An isoleucine stood out at the site examined here, a hydrophobic side chain set among charged neighbours on a surface helix. It belonged to the target, a LOG family protein from Thermoproteota, against which a 70-residue minibinder was modified step by step. All structures and binding effects below were predicted by computation, and none was measured experimentally.

Target sequence: MIQICFAAYSGEPPRDSVIKTLIVMERLGKLCERFAVIVGGYWGLMKHVVDKALELGLPVVIVTPAEQEHEVFPENAIVIKPGASYRVRSVFMVRSCDTLIALGGESGTIQEIVTAYAEGIPVYILRSGFSSDKVELLTPHIDSRALAEVKVFENPEELAIVVSKEVCKTRAEEREERKVKMG

Starting binder: SMLDKIAAVFEKYDADPEREAAIKRALPRAQETGDAEEFEELAVDFLTETPGVPTEDLDVFWEAIEALKS

The two are predicted to dock like this:
Amino acid sequence: MIQICFAAYSGEPPRDSVIKTLIVMERLGKLCERFAVIVGGYWGLMKHVVDKALELGLPVVIVTPAEQEHEVFPENAIVIKPGASYRVRSVFMVRSCDTLIALGGESGTIQEIVTAYAEGIPVYILRSGFSSDKVELLTPHIDSRALAEVKVFENPEELAIVVSKEVCKTRAEEREERKVKMG
Amino acid sequence: SMLDKIAAVFEKYDADPEREAAIKRALPRAQETGDAEEFEELAVDFLTETPGVPTEDLDVFWEAIEALKS
């Protein structure tokens, strides 16, 4: 099963960001056969990711920081309590994912982008007006090692289409690619 | 028109008539003033509180928001 991390603002999200998030989730849900949703909490913009994912019947995993283990989480979400503070929790979360979608945020979101890149995990950034937009200055590779692709999108639907094509391959397409690579 | 597309979405879902009337007023105000705050607030409230809104109807609201930026 494909595992997609969503890096999202933890505070009260701009209304525009909420609508963009709903579009990303709905489009991915239609275009990807099945994937698990992994987030760092159930508040701010992350709450909208979780709520929409559960509505779509997607598996949801919440990797909570130690500071917020007492929050009330949805009954249908899997809650992992690693006992780590925000920054270390984010490393555990991001390393568990096949790709990272950054919906917008500040230093915590930027940390998650850089962690994904450093782990060789592809990153898809939605331009949002947050400081995470500034990572665009470093694309397609954050440094000279070219460890992973980092792509930036203005249009949430376009982001979802590209992620679905690059990450959510059909079983037939995946078998054909393995044949070519091995052959 | 964009207003017609929005109205069609509200009619499709068993939406509160007061909410529909509010959005029908807010979109033209946003177009005239350039201030989309009221429209965006009503749109988010509707979209987050209404289960099962499909991609094509979400796109109507996104198209409206993008048009207001122009």

Each step changed the best binder so far, called the parent sequence, and was judged against it.

## Step 1: Position 54

Compared with the starting binder, p.Pro54Glu was computed to be positive for binding. The starting design had no reliable placement on the target, whereas the variant docked with its new loop glutamate forming a salt bridge to target Lys30. That charge pair may have helped settle the binder, although removing proline could also have freed the loop. The change was carried forward.

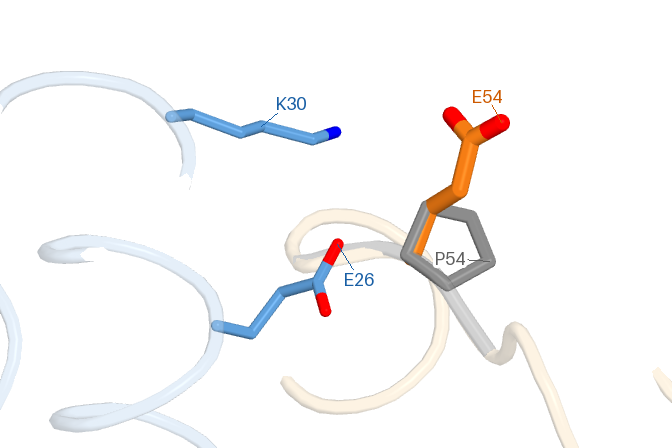
The p.Pro54Glu change, with the old binder laid onto the new pose, the old side chain in gray, the new one in orange and target Glu26 and Lys30 in blue. In every panel, a dashed line is a polar contact in that particular model; the text follows the consensus of the predictions, so the two can differ.

## Step 2: Positions 37 and 41

Our model suggested that p.Glu37Pro/p.Glu41Ile severely hindered recognition of the target. Both glutamates, on binder helix 3, had engaged target Arg15, Glu37 through a salt bridge and Glu41 through packing. The variant could not be placed with confidence. Losing negative charge beside the arginine and putting proline into a helix were both plausible causes.

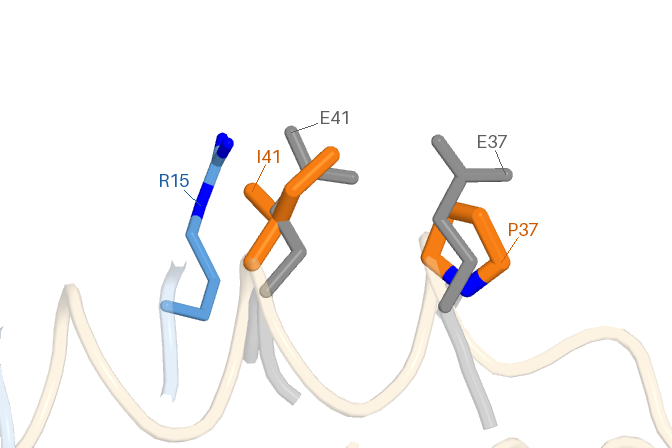
The p.Glu37Pro/p.Glu41Ile changes beside target Arg15.

## Step 3: Position 69

In the p.Lys69Arg variant, the predicted interaction with the target was weakened. Lys69, on binder helix 4, had formed a salt bridge with target Asp16. Arginine kept that bridge and also rested against the aspartate, so the contacts did not explain the loss. Lysine stayed.

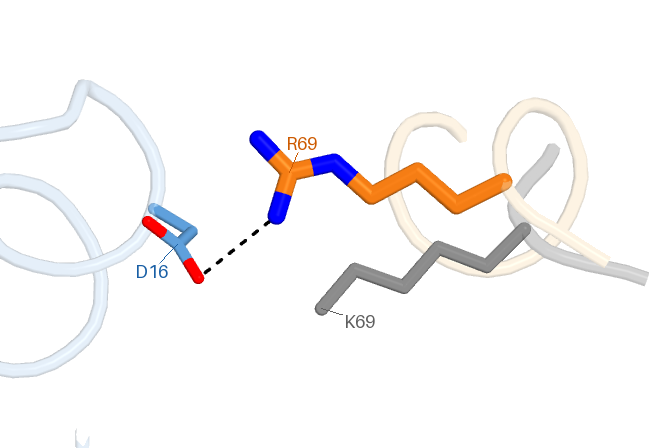
The p.Lys69Arg change beside target Asp16.

## Step 4: Positions 54 and 58

Introducing p.Glu54Asp/p.Leu58Asp into the binder sharply lowered its predicted affinity. Binder Glu54 had paired with target Lys30, while Leu58 on helix 4 had lain against target Leu22, Ile23 and Glu26. No dependable binding mode remained. An aspartate facing two hydrophobic residues and an acid was probably costly, but the shorter reach at position 54 could have contributed too.

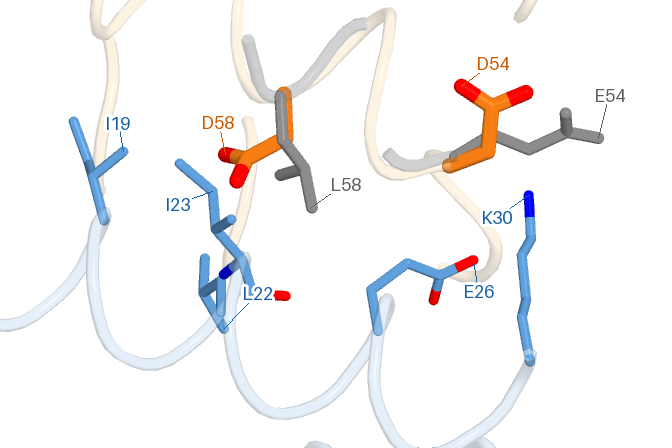
The p.Glu54Asp/p.Leu58Asp variant laid onto the earlier pose, with target Ile19, Leu22, Ile23, Glu26 and Lys30.

## Step 5: Positions 37 and 55

The binder with p.Glu37Tyr/p.Thr55Asp was a far weaker predicted hit than the parent sequence. Binder Glu37 had bridged to target Arg15, and Thr55 on helix 4 had contacted target Glu157. The variant's placement was uncertain. One change removed a charge pair and the other risked setting acid against acid, and their effects could not be separated.

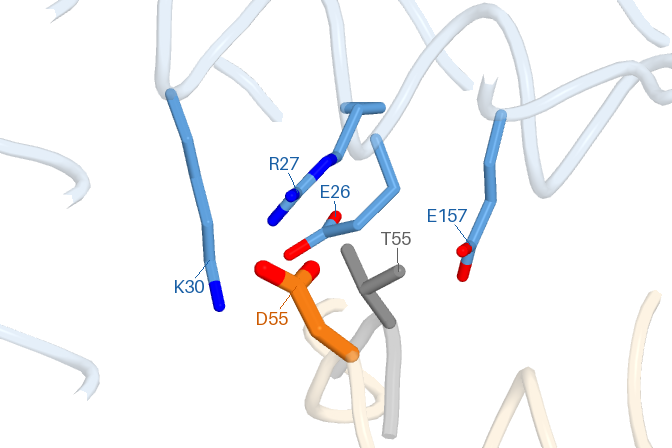
The p.Thr55Asp change laid onto the earlier pose, with target Glu26, Arg27, Lys30 and Glu157.

## Step 6: Position 55

Against the parent sequence, p.Thr55Asn was computed to be strongly negative for binding. Where the binder's threonine had met target Glu157, asparagine left no convincing docked structure. Even a neutral replacement was therefore damaging here, which suggested that threonine's branched shape or its hydroxyl mattered at the start of helix 4.

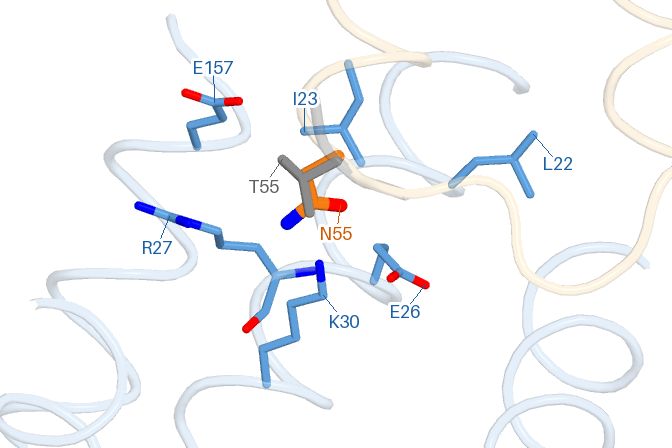
The p.Thr55Asn variant laid onto the earlier pose, with target residues including Glu26, Arg27 and Glu157.

## Step 7: Position 51

Modelling suggested that p.Pro51Ile hindered recognition of the target. Pro51, in the binder loop, had leaned on target Glu55, and with isoleucine the complex was no longer confidently predicted. Proline restricts the backbone, but the trouble could equally have come from fitting a branched hydrophobic residue into this polar spot. The parent sequence was kept.

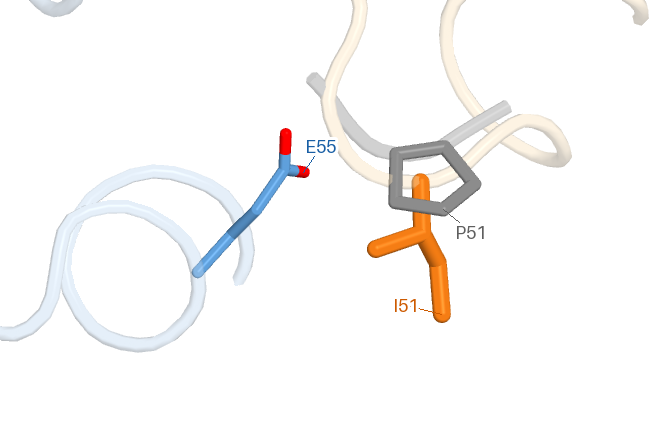
The p.Pro51Ile change beside target Glu55.

## Step 8: Position 62

In the p.Trp62Asp variant, the modelled interaction with the target was strengthened. Trp62 on binder helix 4 had covered target Ile19, Lys20 and Ile23. Aspartate kept contact with Ile23 and made a salt bridge to Lys20, and binder Glu66 gained a bridge to the same lysine. This part of the target seemed better served by complementary charge than by aromatic bulk. The change joined Glu54 in the parent sequence.

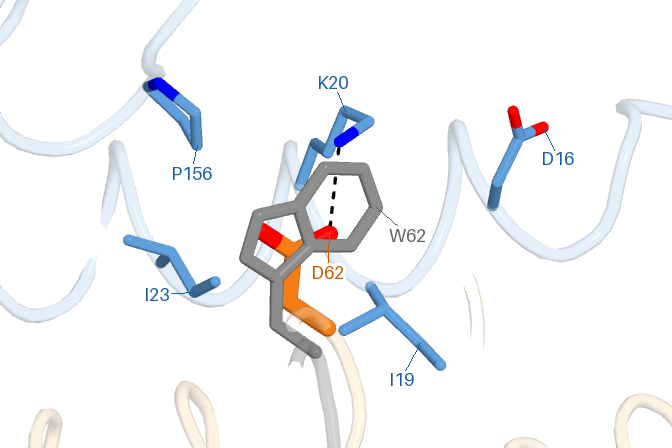
The p.Trp62Asp change among target Asp16, Ile19, Lys20, Ile23 and Pro156.

## Step 9: Position 55

Introducing p.Thr55Ile left the binder's predicted affinity about the same. In the new parent sequence Thr55 lay against target Arg27, and isoleucine extended that contact to target Ile23, Glu26 and Glu157. The broader footprint brought no clear benefit, so threonine stayed. Both residues branch at the beta carbon, which might explain why isoleucine was tolerated when asparagine, in an earlier background, was not.

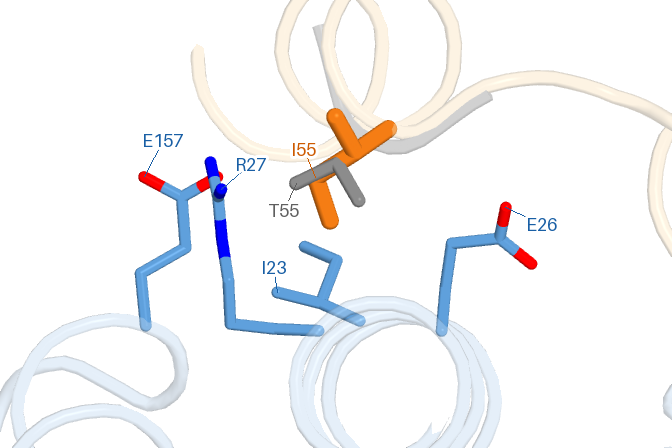
The p.Thr55Ile change among target Ile23, Glu26, Arg27 and Glu157.

## Step 10: Positions 58 and 65

With p.Leu58Phe/p.Ile65Arg, the binder was predicted to be a much weaker hit than the parent sequence. On binder helix 4, Leu58 had fitted against target Leu22, Ile23 and Glu26, and Ile65 against target Ile19. The variant had no trustworthy pose. The aromatic ring may have been too bulky, or the arginine too polar for a hydrophobic contact, but neither was tested alone.

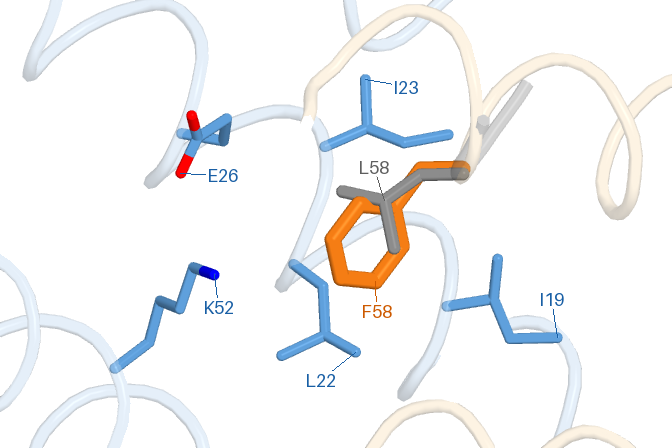
The p.Leu58Phe change laid onto the earlier pose, with target Ile19, Leu22, Ile23, Glu26 and Lys52.

## Step 11: Position 44

The computed effect of p.Val44Ala was strongly negative for binding. Val44 on binder helix 3 had nestled among target Arg15, Val18 and Ile19. Alanine still reached Arg15 and Ile19 but lost Val18, and binder Glu40 lost its contact with Arg15. So large a penalty for trimming two methyl groups suggested that valine filled this hydrophobic spot closely.

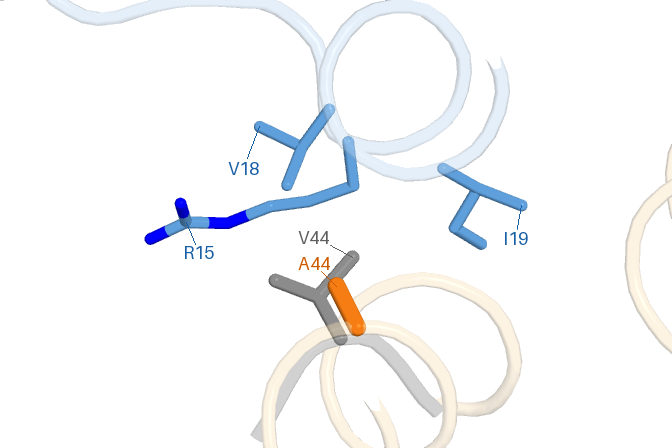
The p.Val44Ala change against target Arg15, Val18 and Ile19.

## Step 12: Positions 53 and 55

Our model indicated that p.Val53Tyr/p.Thr55Glu greatly impaired recognition of the target. Val53 in the binder loop had only grazed target Glu26 and Lys52, while binder Thr55 had contacted target Arg27. Glutamate might have been expected to pair with that arginine, yet no well-defined complex emerged. Nearby target acids may have repelled it, or tyrosine may have crowded the loop.

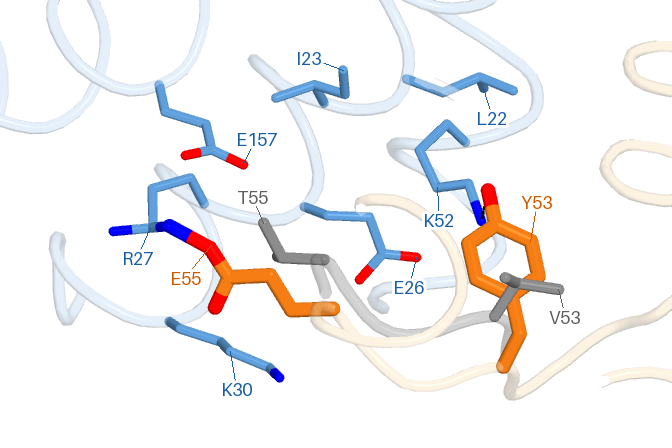
The p.Val53Tyr/p.Thr55Glu changes, with target residues including Glu26, Arg27, Lys52 and Glu157.

## Step 13: Positions 47 and 59

In the p.Leu47Ala/p.Asp59Ile variant, the predicted interaction was greatly strengthened. Asp59 on binder helix 4 had sat near the like-charged target Glu157, whereas isoleucine settled against target Ile23. On helix 3, Leu47 had pressed on target Ile19, and alanine only brushed Ile19 and Leu22. A close approach between binder Lys69 and target Lys20 also disappeared. Trading repulsion for hydrophobic contact was an attractive explanation, though the smaller residue at 47 might also have let the helices seat better. Both changes were carried forward.

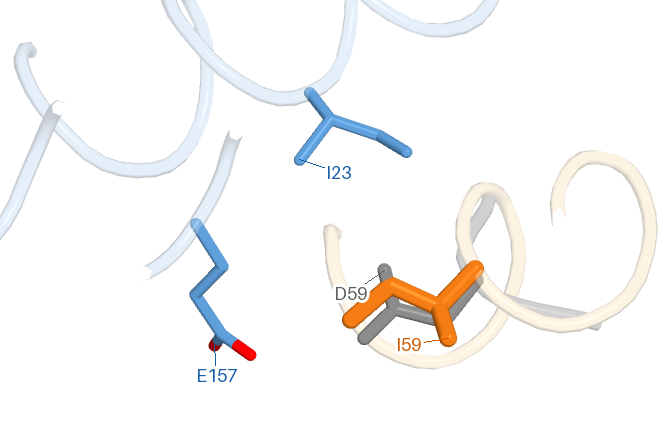
The p.Asp59Ile change beside target Ile23 and Glu157.

## Step 14: Position 37

Introducing p.Glu37Ala lowered the binder's expected affinity. By now Glu37 on helix 3 made only glancing contact with target Arg15, as did alanine. Binder Glu41 gained a salt bridge to that arginine, but packing was lost between binder Asp62 and target Lys20, and between binder Lys69 and target Asp16. The cost may thus have come from a small shift across the interface.

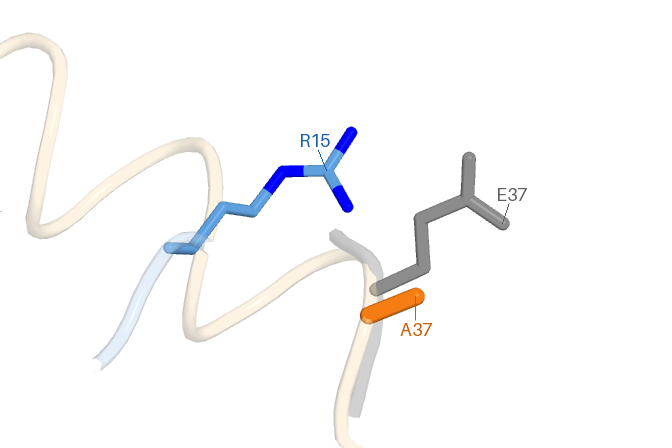
The p.Glu37Ala change beside target Arg15.

## Step 15: Positions 47 and 62

The binder with p.Ala47Met/p.Asp62Met was modelled as a far weaker hit than the parent sequence. Met47 restored firm contact with target Ile19, and Met62 spread over target Ile19, Lys20, Ile23 and Pro156. Binder Ile65 moved from target Asp16 to Ile19. However, the salt bridges from binder positions 62 and 66 to Lys20 were gone. Extra packing apparently did not compensate, even with Glu66 no longer close to Asp16, although renewed bulk at 47 could also have hurt.

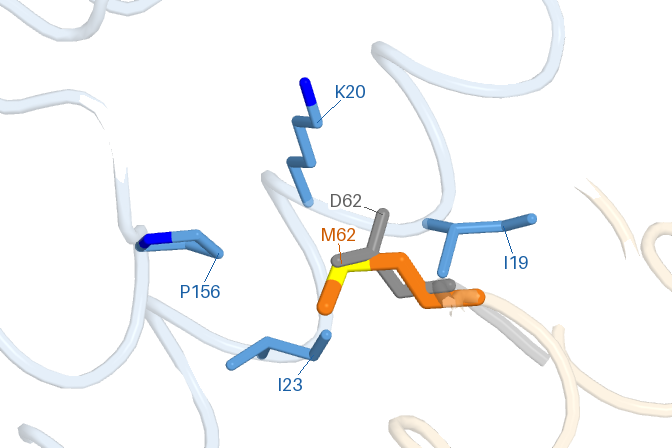
The p.Asp62Met change among target Ile19, Lys20, Ile23 and Pro156.

## Step 16: Positions 48 and 66

Relative to the parent sequence, p.Thr48Ser/p.Glu66Lys was computed to be heavily negative for binding. Thr48 on binder helix 3 had skimmed target Val18, Leu22 and His48, and serine kept light contact with the latter two. Binder Glu66 had bridged to target Lys20 despite lying near target Asp16, whereas lysine found no stable partner. Binder Asp62 also lost its bridge to Lys20, while Thr55 gained contact with target Glu157. Disrupted pairing around Lys20 seemed the likelier cause, but the serine could not be excluded.

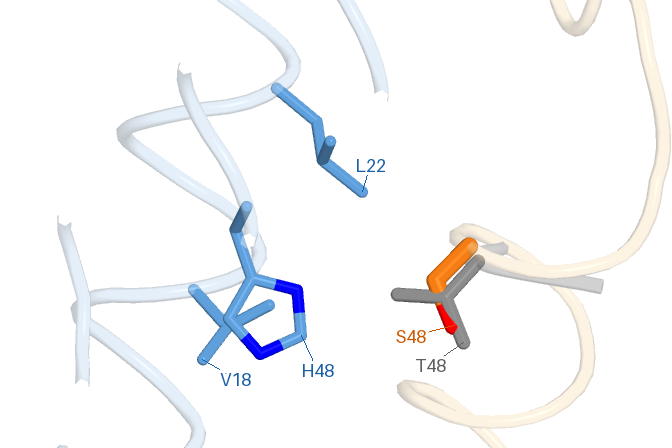
The p.Thr48Ser change beside target Val18, Leu22 and His48.

## Step 17: Position 51

Our model suggested that p.Pro51Lys had little effect on recognition of the target. The loop proline now only just reached target Glu55, and lysine made fuller contact with it. Elsewhere, binder Glu66 came near the like-charged target Glu154, and binder Asp62 lost its packing against target Lys20, perhaps offsetting any gain. Proline was retained, though it appeared dispensable in this background.

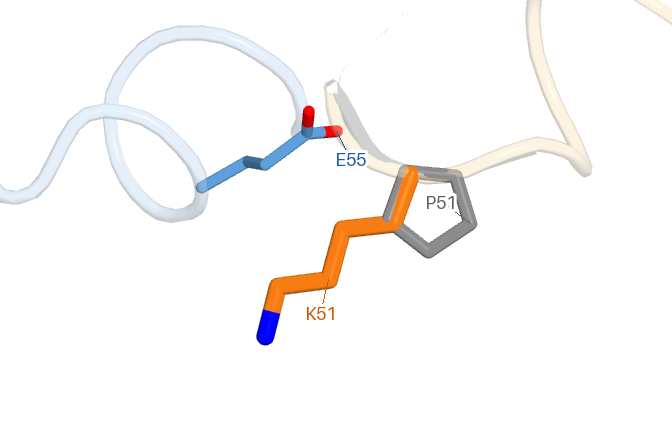
The p.Pro51Lys change beside target Glu55.

## What the target favoured

The best design came from step 13 and carried p.Leu47Ala/p.Pro54Glu/p.Asp59Ile/p.Trp62Asp. It was predicted to bind far better than the starting binder, with a confidently modelled interface.

Final binder: SMLDKIAAVFEKYDADPEREAAIKRALPRAQETGDAEEFEELAVDFATETPGVETEDLIVFDEAIEALKS

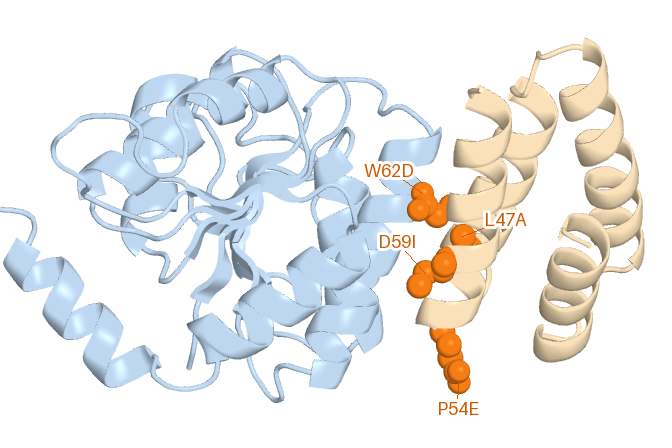
The whole final complex, with the target in pale blue, the binder in pale orange and side chains that differ from the start as orange spheres.

The predictions favoured a hydrophobic centre built from medium-sized aliphatic side chains: binder Val44 against target Val18 and Ile19, Leu58 against target Leu22 and Ile23, and Ile59 against target Ile23, the last introduced together with a small alanine at 47.

Around that centre they favoured matched charges. Binder Asp62 and Glu66 paired with target Lys20, binder Lys69 paired with target Asp16, which binder Ile65 also contacted, and the acids Glu40 and Glu41 lay against target Arg15. Glutamate was preferred to alanine at binder position 37 and to proline at 54, although the early bridge to target Lys30 was not among the final contacts. In and beside the loop, the backbone of binder Gly52 hydrogen-bonded to target Glu55, and position 55 suited a beta-branched residue against target Arg27.

The models argued against shrinking binder Val44, and against asparagine at 55, isoleucine at 51 or arginine at 69. Less directly, paired changes warned against charge or aromatic bulk at 58, acids at 55, proline in helix 3 and removal of the acids facing target Lys20. Overall, the predictions favoured snug aliphatic packing bordered by complementary charges over simply enlarging the contact surface.